Designing a nanobody against the toxin RelE

The patch of RelE that this nanobody covers is built mostly from loops. On one side, an acidic residue at the end of a helix leads into a loop carrying an asparagine, a tyrosine and a proline. On the other, near the start of the chain, a turn with two aspartates runs into a strand bearing a valine. RelE is the toxin of a bacterial addiction module.

The target sequence is: MYQIRYRSSAAKMLQRMPNNIAKTVVRKINQLAENPYAPNNNVTRLTGERGYRLRVGDWRVLYEIHDDTVIIEIVKIGPRGGVYR

The starting nanobody is: QVQLVESGGGLVQPGGSLRLSCVASGFTSNSYIANWFRQAPGKEREFVAGVNAATGKLYYADSVKGRFTVSRDDAKNTVYLQMNSLKPEDTGVYYCKRVFLSIPRYLWGQGTQVTVSS

This is the structural model for those sequences.
Amino acid sequence: MYQIRYRSSAAKMLQRMPNNIAKTVVRKINQLAENPYAPNNNVTRLTGERGYRLRVGDWRVLYEIHDDTVIIEIVKIGPRGGVYR
Amino acid sequence: QVQLVESGGGLVQPGGSLRLSCVASGFTSNSYIANWFRQAPGKEREFVAGVNAATGKLYYADSVKGRFTVSRDDAKNTVYLQMNSLKPEDTGVYYCKRVFLSIPRYLWGQGTQVTVSS
Repeated sequence: MYQIRYRSSAAKMLQRMPNNIAKTVVRKINQLAENPYAPNNNVTRLTGERGYRLRVGDWRVLYEIHDDTVIIEIVKIGPRGGVYR
Repeated sequence: QVQLVESGGGLVQPGGSLRLSCVASGFTSNSYIANWFRQAPGKEREFVAGVNAATGKLYYADSVKGRFTVSRDDAKNTVYLQMNSLKPEDTGVYYCKRVFLSIPRYLWGQGTQVTVSS
């Protein structure tokens, strides 16, 4: 499985979220590790080769896939509309 | 020293079948993810099908589900894509990609052309 790594900004957002929402977000992130390229209706490929967005309810997770190290890097987590800026 | 080589592409009529092969040489491991992608002229490369060899789970794009099948022969270090009921929209260059989970390394094959036309 890919290893999941959080940037500090993403980790801080998880700590600020309600616990039940944070648990759901973490579970959905961990589901990417088995095959991050597999079809997922909640995933959108962003501009650039590594950038992706995962939707979890009203939340958005920006992440990158690093095949050379087998890592999924969680770049940012934020509410709908606030994660891109 | 490690290579992926795709083969099995060609010209076929609509409704026909092809079997693509992706052979790994120079290294063996049962801990990998293998994905097939395709790219039509003027379009971005898209996911087609894949397998996590460690779990045995198979993955298919909606556009190919029911028509394409991924399989493996670990003795030959080969992953297959069986393509049935081919359509003109399946035309493109098919690439295999392998990510080795126990020794972080990934490889792309050079691609094999699939053309579906009457």

Residues are numbered sequentially along each chain, without an antibody numbering scheme. The structures and outcomes here all come from computation, and no affinity has been measured.

In the starting model, the binder's CDR2 loop surrounds RelE's Glu34, while CDR1 meets the target's Tyr2 and Asn35. Two framework phenylalanines, Phe37 and Phe47, lie against RelE's Tyr37, and CDR3 covers the target from Asp67 to Val70. Each variant adds one mutation to the best design so far, the incumbent, and is compared with it.

Does Val99Met, in the binder's CDR3, gain or lose affinity? It is predicted to lose affinity. The valine rests against RelE's Asp67 and Val70, whereas the methionine variant has no reliable placement on the target. Both side chains are hydrophobic, so the trouble may be fitting a longer, more flexible one where a compact one sits.

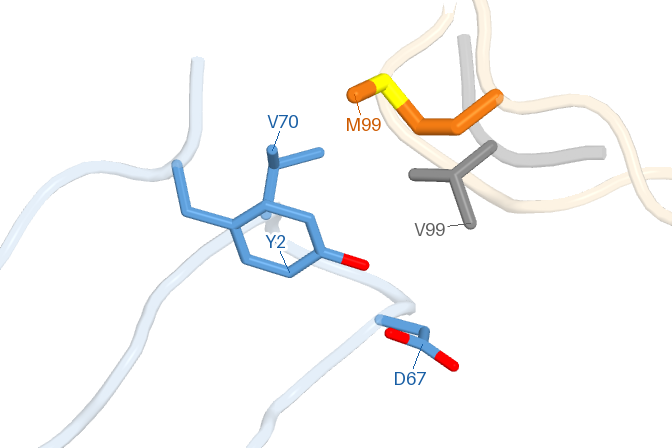
Val99Met beside RelE's Tyr2, Asp67 and Val70, with the old side chain in gray, the new one in orange and target residues in blue. In every panel, a dashed line is a polar contact in that particular model; the text goes by what most predictions agree on, which may be fewer bonds.

Which way does Asn35Thr, in CDR1, shift affinity? Sharply downward, according to the prediction. The binder's Asn35 hydrogen bonds to a target residue that happens also to be Asn35. With threonine, the model cannot settle on a binding position. Threonine can form hydrogen bonds too, but it may be too short to make this one.

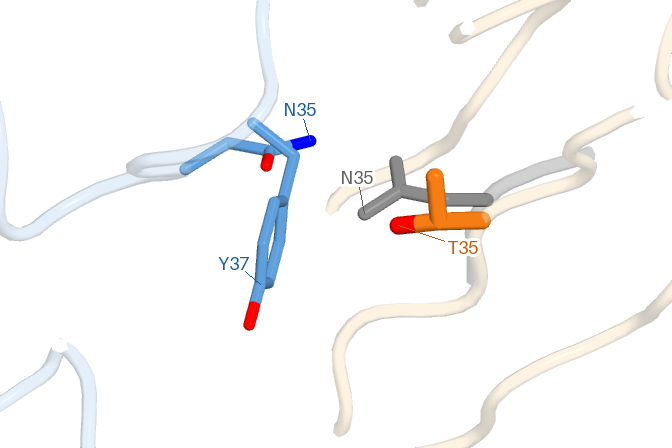
Asn35Thr with the target's Asn35 and Tyr37.

Is Tyr106Asp worth making in CDR3? Probably not, as binding is predicted to fall steeply. The tyrosine lies against RelE's Asp67 and Asp68, and the variant yields no trustworthy complex. The mutation removes a broad ring and puts a negative charge beside two others, so lost packing and repulsion could both contribute.

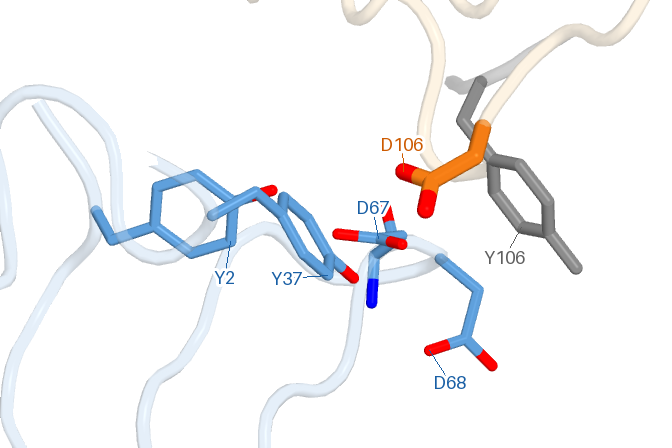
Tyr106Asp, overlaid on the earlier design's pose, with RelE's Tyr2, Tyr37, Asp67 and Asp68.

Is Tyr106Ile predicted to be the better binder? No, it is predicted to be worse, though by less than the aspartate variant. Its placement is also uncertain. Isoleucine brings no charge to RelE's two aspartates, which suggests that losing the tyrosine has a cost of its own.

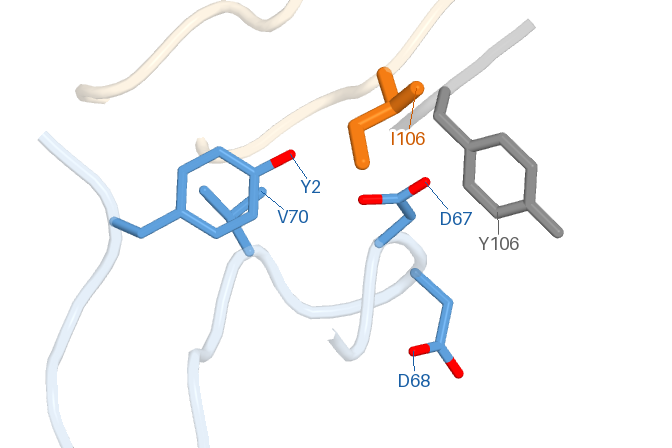
Tyr106Ile with RelE's Tyr2, Asp67, Asp68 and Val70.

Would Thr55Asp, in CDR2, make a stronger or a weaker candidate? Weaker, the prediction suggests. The threonine touches RelE's Glu34 and hydrogen bonds to it, while the variant has no dependable binding geometry. A hydroxyl can donate a hydrogen bond to glutamate, but a charged aspartate cannot and would probably repel it.

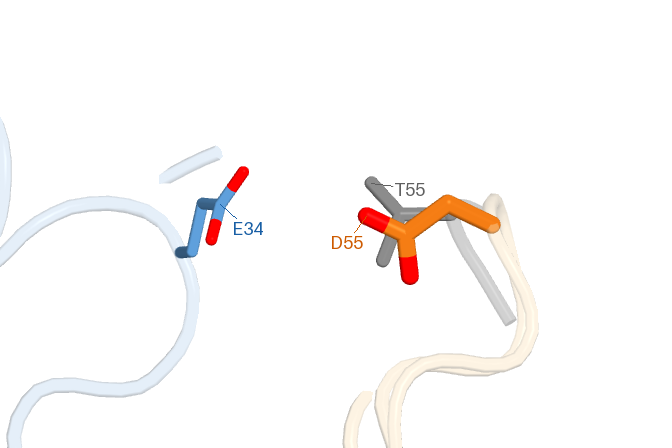
Thr55Asp next to RelE's Glu34.

Would Tyr59Ile, also in CDR2, bind less well than the incumbent? Yes, far less well in the model. The tyrosine hydrogen bonds to RelE's Glu34 and packs against the target's Glu34, Asn35 and Ala38. No convincing complex emerges with isoleucine, which has neither the hydroxyl nor the flat ring. This variant cannot tell us which of the two matters more.

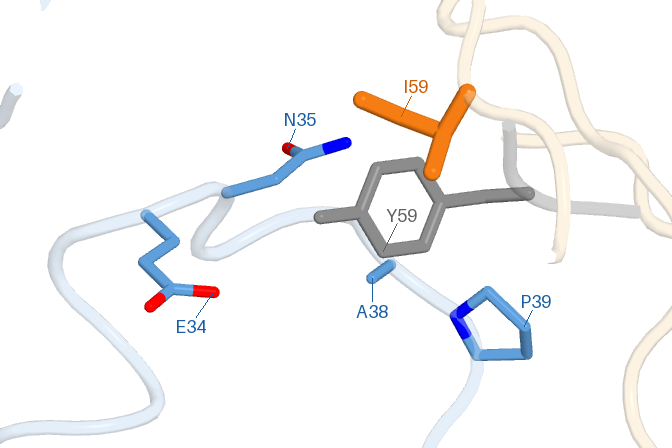
Tyr59Ile with RelE's Glu34, Asn35, Ala38 and Pro39.

Does the binder gain or lose affinity with Asn35Arg? The prediction is a large loss. In place of the hydrogen bond to the target's Asn35, there is again no reliable arrangement to inspect. With both a shorter side chain and a much longer, charged one faring badly, this position seems to need asparagine's particular size and shape.

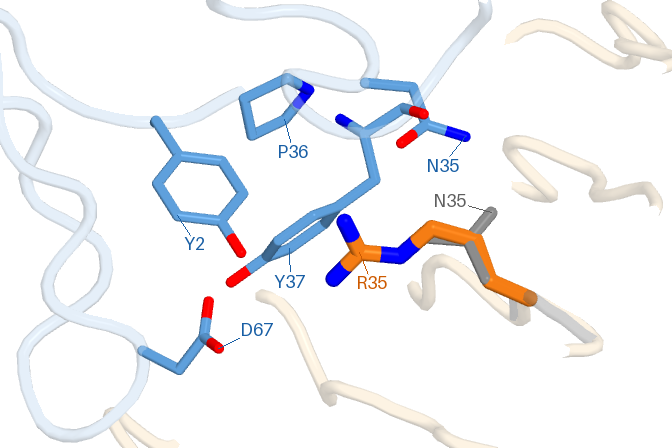
Asn35Arg, overlaid on the earlier design's pose, with the target's Tyr2, Asn35, Pro36, Tyr37 and Asp67.

In which direction does Ile33Gln, in CDR1, move affinity? Downward, and the expected drop is large. The isoleucine nestles against RelE's Tyr2 and Asn35, but the glutamine variant cannot be placed with confidence. A flexible, polar side chain is probably a poor substitute for a hydrophobic one beside the target's aromatic ring.

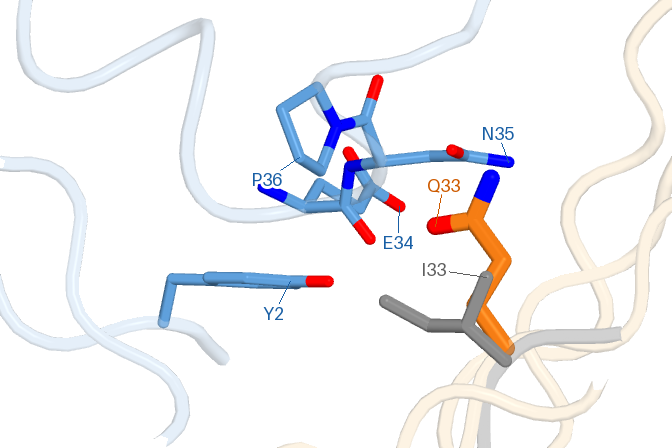
Ile33Gln, overlaid on the earlier design's pose, with RelE's Tyr2, Glu34, Asn35 and Pro36.

Is Pro104Arg, in CDR3, worth a try? Probably, yes, since a gain in binding is predicted. The proline touches RelE's Thr69 and Val70, and the arginine touches only Val70. The binder's Thr55 also loses its hydrogen bond to the target's Glu34, and Val99 loses contact with the target's Asp67. These contacts do not explain the gain. A positive charge may suit the nearby acidic turn, although no salt bridge from the arginine appears. This variant becomes the incumbent.

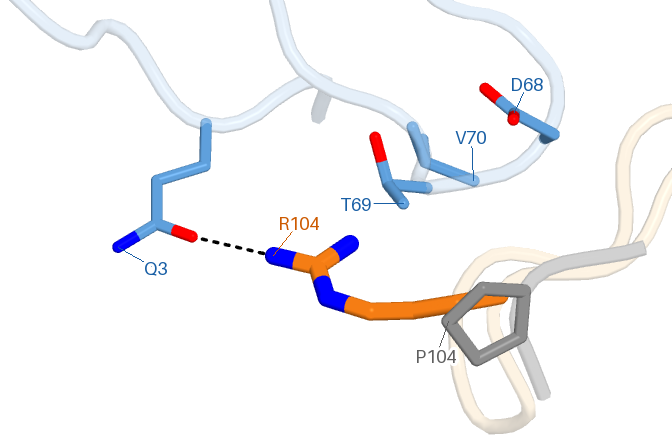
Pro104Arg with RelE's Gln3, Asp68, Thr69 and Val70.

Does Ala54Glu, in CDR2, give a better binder? Yes, it is predicted to. The alanine has no steady contact with the target, while the glutamate hydrogen bonds to the backbone of RelE's Met1. The binder's Asn52 and Thr55 also pack against the target's Glu34 again, and Thr55 recovers its hydrogen bond, though framework Glu44 loses a salt bridge to RelE's Arg45. The gain may reflect a better seating of the whole loop. The incumbent now carries both Pro104Arg and Ala54Glu.

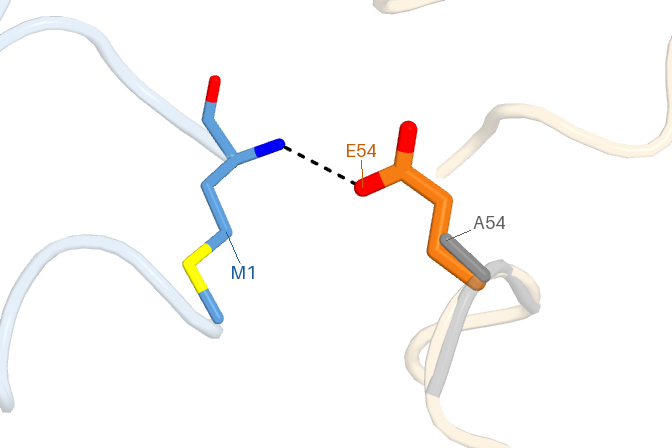
Ala54Glu beside RelE's Met1.

Is Asn52Asp, in the same loop, a stronger or a weaker candidate? Much weaker, going by the model. The asparagine packs against RelE's Glu34 and hydrogen bonds to its backbone, whereas the variant finds no well-defined position. Aspartate is almost the same shape, so chemistry is the likely cause: it trades a hydrogen bond donor for a negative charge right beside the target's glutamate.

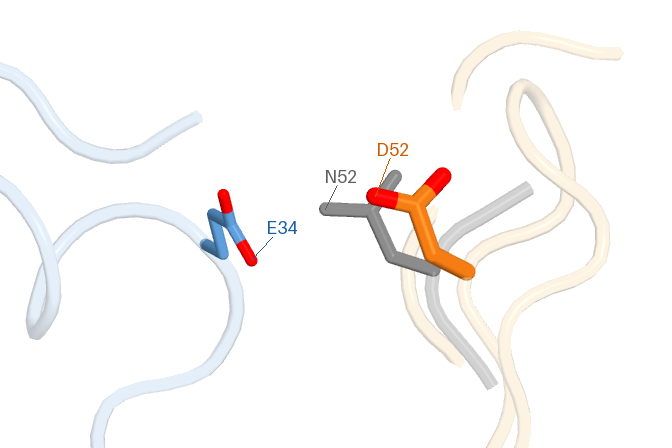
Asn52Asp next to RelE's Glu34.

Would Glu54Asp bind less well than the incumbent? No, it is expected to bind about as well. The shorter aspartate only grazes RelE's Met1, where the glutamate makes a backbone hydrogen bond. That bond therefore looks dispensable. The shared negative charge may matter more, perhaps because the positively charged amino terminus of the modelled target is close by. The incumbent keeps Glu54.

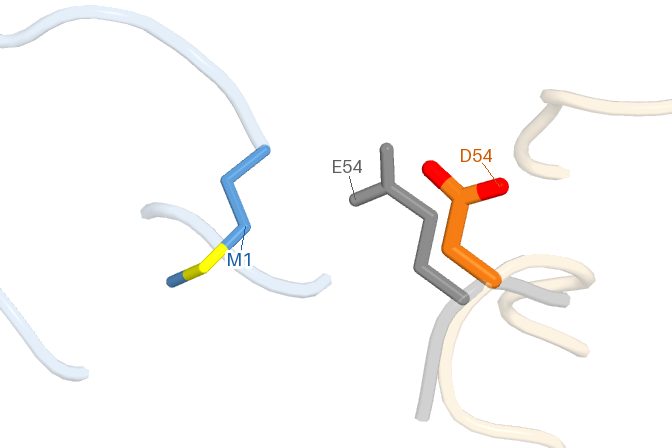
Glu54Asp beside RelE's Met1.

Is affinity gained or lost with Leu101Ile, in CDR3? It is gained, according to the prediction. In the incumbent, the leucine touches RelE's Met1, and isoleucine keeps that contact while adding the target's Val70. The two side chains are equal in size, so branching closer to the backbone seems to let isoleucine bridge both hydrophobic residues. Leu101Ile joins the two earlier mutations in the new incumbent.

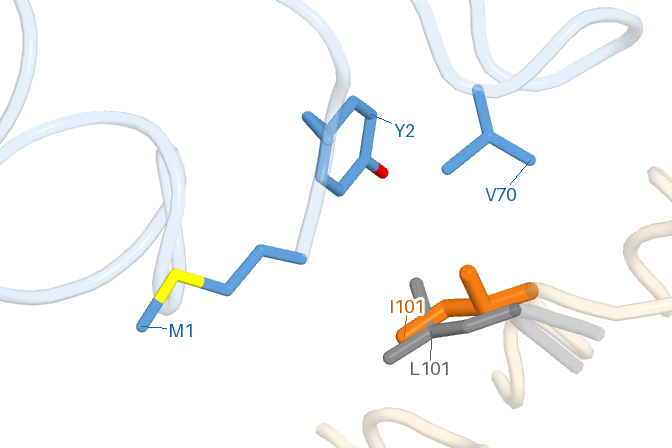
Leu101Ile with RelE's Met1, Tyr2 and Val70.

Which way does Lys57Ser, in CDR2, shift affinity? Neither way, with predicted affinity about unchanged. The lysine packs against RelE's Glu34 and forms a salt bridge with it, and serine replaces both with a hydrogen bond to the same residue. A neutral donor apparently serves as well as a positive charge here. The incumbent retains Lys57.

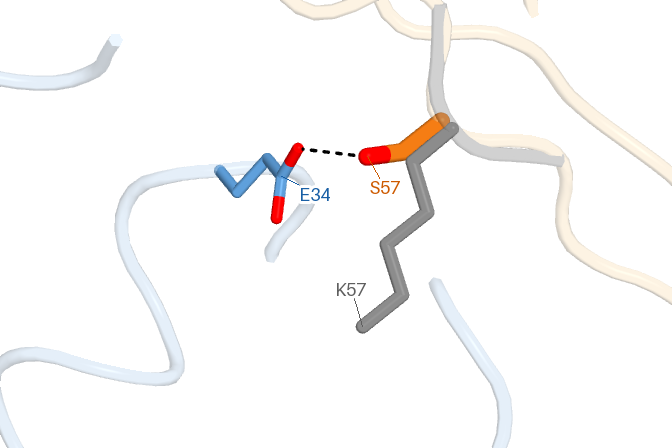
Lys57Ser next to RelE's Glu34.

Is Ile101His worth making? Probably not, because a large fall in binding is predicted. Histidine still touches RelE's Met1 and adds a hydrogen bond to its backbone, but it gives up the isoleucine's contact with the target's Val70. Over in CDR2, Asn52 and Thr55 stop packing against RelE's Glu34, and Thr55 loses its hydrogen bond. The polar ring seems to suit this hydrophobic spot poorly and may shift how the binder sits.

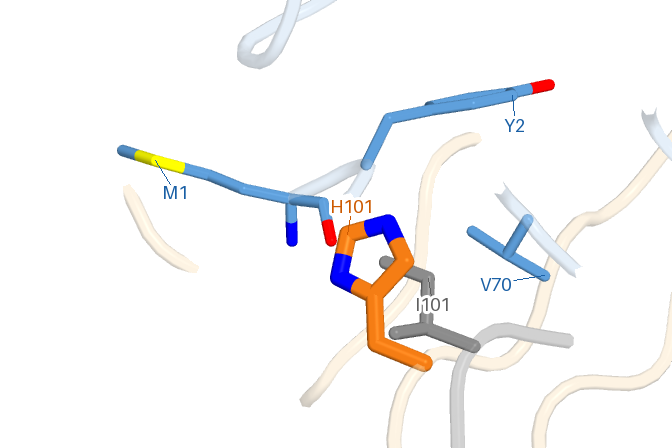
Ile101His with RelE's Met1, Tyr2 and Val70.

Is Tyr106Ala predicted to bind better? No, it is predicted to bind worse. Alanine still touches RelE's Asp67 but no longer reaches Asp68. The binder's Arg104 picks up a hydrogen bond to the backbone of the target's Val70, while Asn52 and Thr55 lose the same contacts with RelE's Glu34 as in the histidine variant. All three substitutions for Tyr106 are consistent with a need for its broad side chain across the acidic turn.

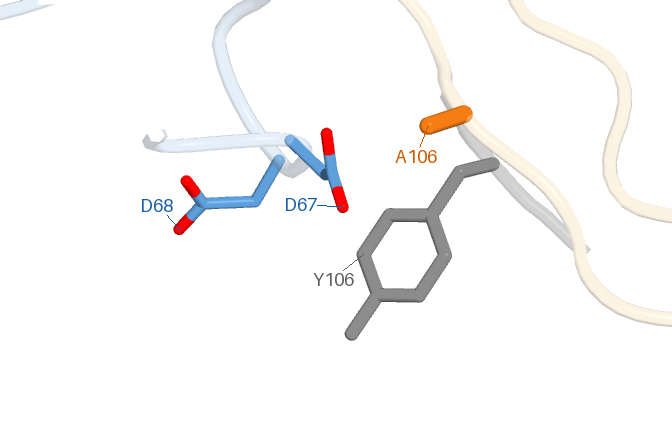
Tyr106Ala with RelE's Asp67 and Asp68.

Would Arg104Ser be a stronger or a weaker candidate? Weaker, it seems from the model. In the current incumbent, the arginine lies against both Thr69 and Val70 of RelE, and serine keeps only Thr69. The mutation removes length and positive charge together, so either could account for the decline.

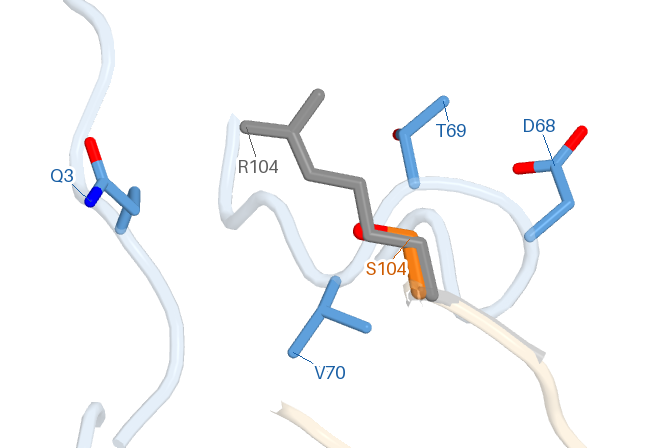
Arg104Ser with RelE's Gln3, Asp68, Thr69 and Val70.

Would Arg104Pro, which restores the starting residue, bind less well than the incumbent? Yes, less well by prediction. Proline here touches RelE's Thr69 but not Val70, although the binder's Val99 regains contact with the target's Asp67. Contact with RelE's Val70 cannot be the whole explanation, because the starting proline has it and still ranks below arginine. The preference for arginine holds in both backgrounds, so Arg104 stays.

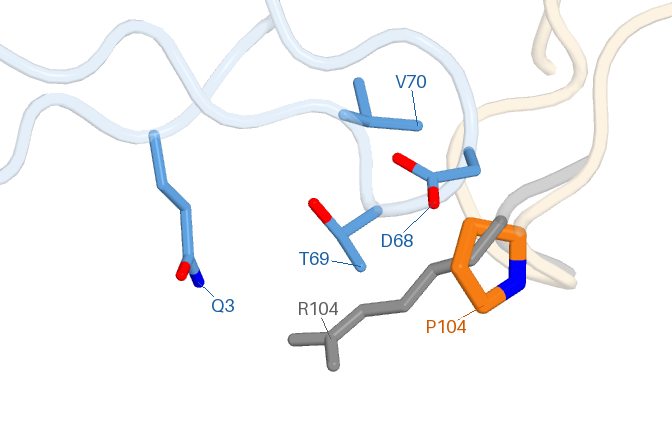
Arg104Pro with RelE's Gln3, Asp68, Thr69 and Val70.

The best design overall carries Ala54Glu, Leu101Ile and Pro104Arg. It is predicted to bind far better than the starting nanobody, though confidence in its modelled interface is only moderate.

Its sequence is: QVQLVESGGGLVQPGGSLRLSCVASGFTSNSYIANWFRQAPGKEREFVAGVNAETGKLYYADSVKGRFTVSRDDAKNTVYLQMNSLKPEDTGVYYCKRVFISIRRYLWGQGTQVTVSS

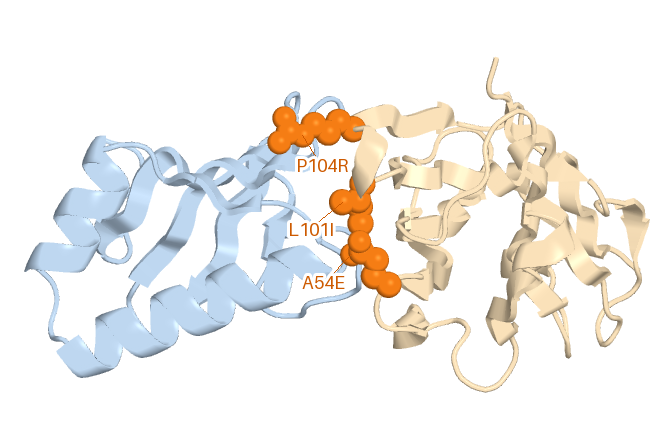
The whole final complex, with RelE in pale blue, the nanobody in pale orange and the side chains of Glu54, Ile101 and Arg104 as orange spheres.

So what does RelE want from a binder? Around the target's Glu34, the predictions favor hydrogen bond donors: the binder's Asn52, Thr55 and Tyr59, with either lysine or serine at position 57. Against RelE's Tyr2 and Asn35, they favor the binder's hydrophobic Ile33 and the amide of its Asn35. Near the target's Met1 and Val70, the preferred binder residues are compact and branched, Val99 and Ile101, with an acidic side chain at position 54 beside the start of RelE's chain. Along the target's Asp67 to Val70, they are Tyr106 and Arg104. The binder's Phe37, Phe47 and Lys97 also hold RelE's Tyr37 in the model, and Lys97 pairs with the target's Asp67, but these positions are untested.

The predictions argue against aspartate at binder positions 52, 55 and 106, where it would face the target's own acidic residues. They also disfavor giving up either Tyr59 or Tyr106, resizing the binder's Asn35, lengthening Val99, or putting a polar side chain at position 33 or 101, even one that adds a hydrogen bond.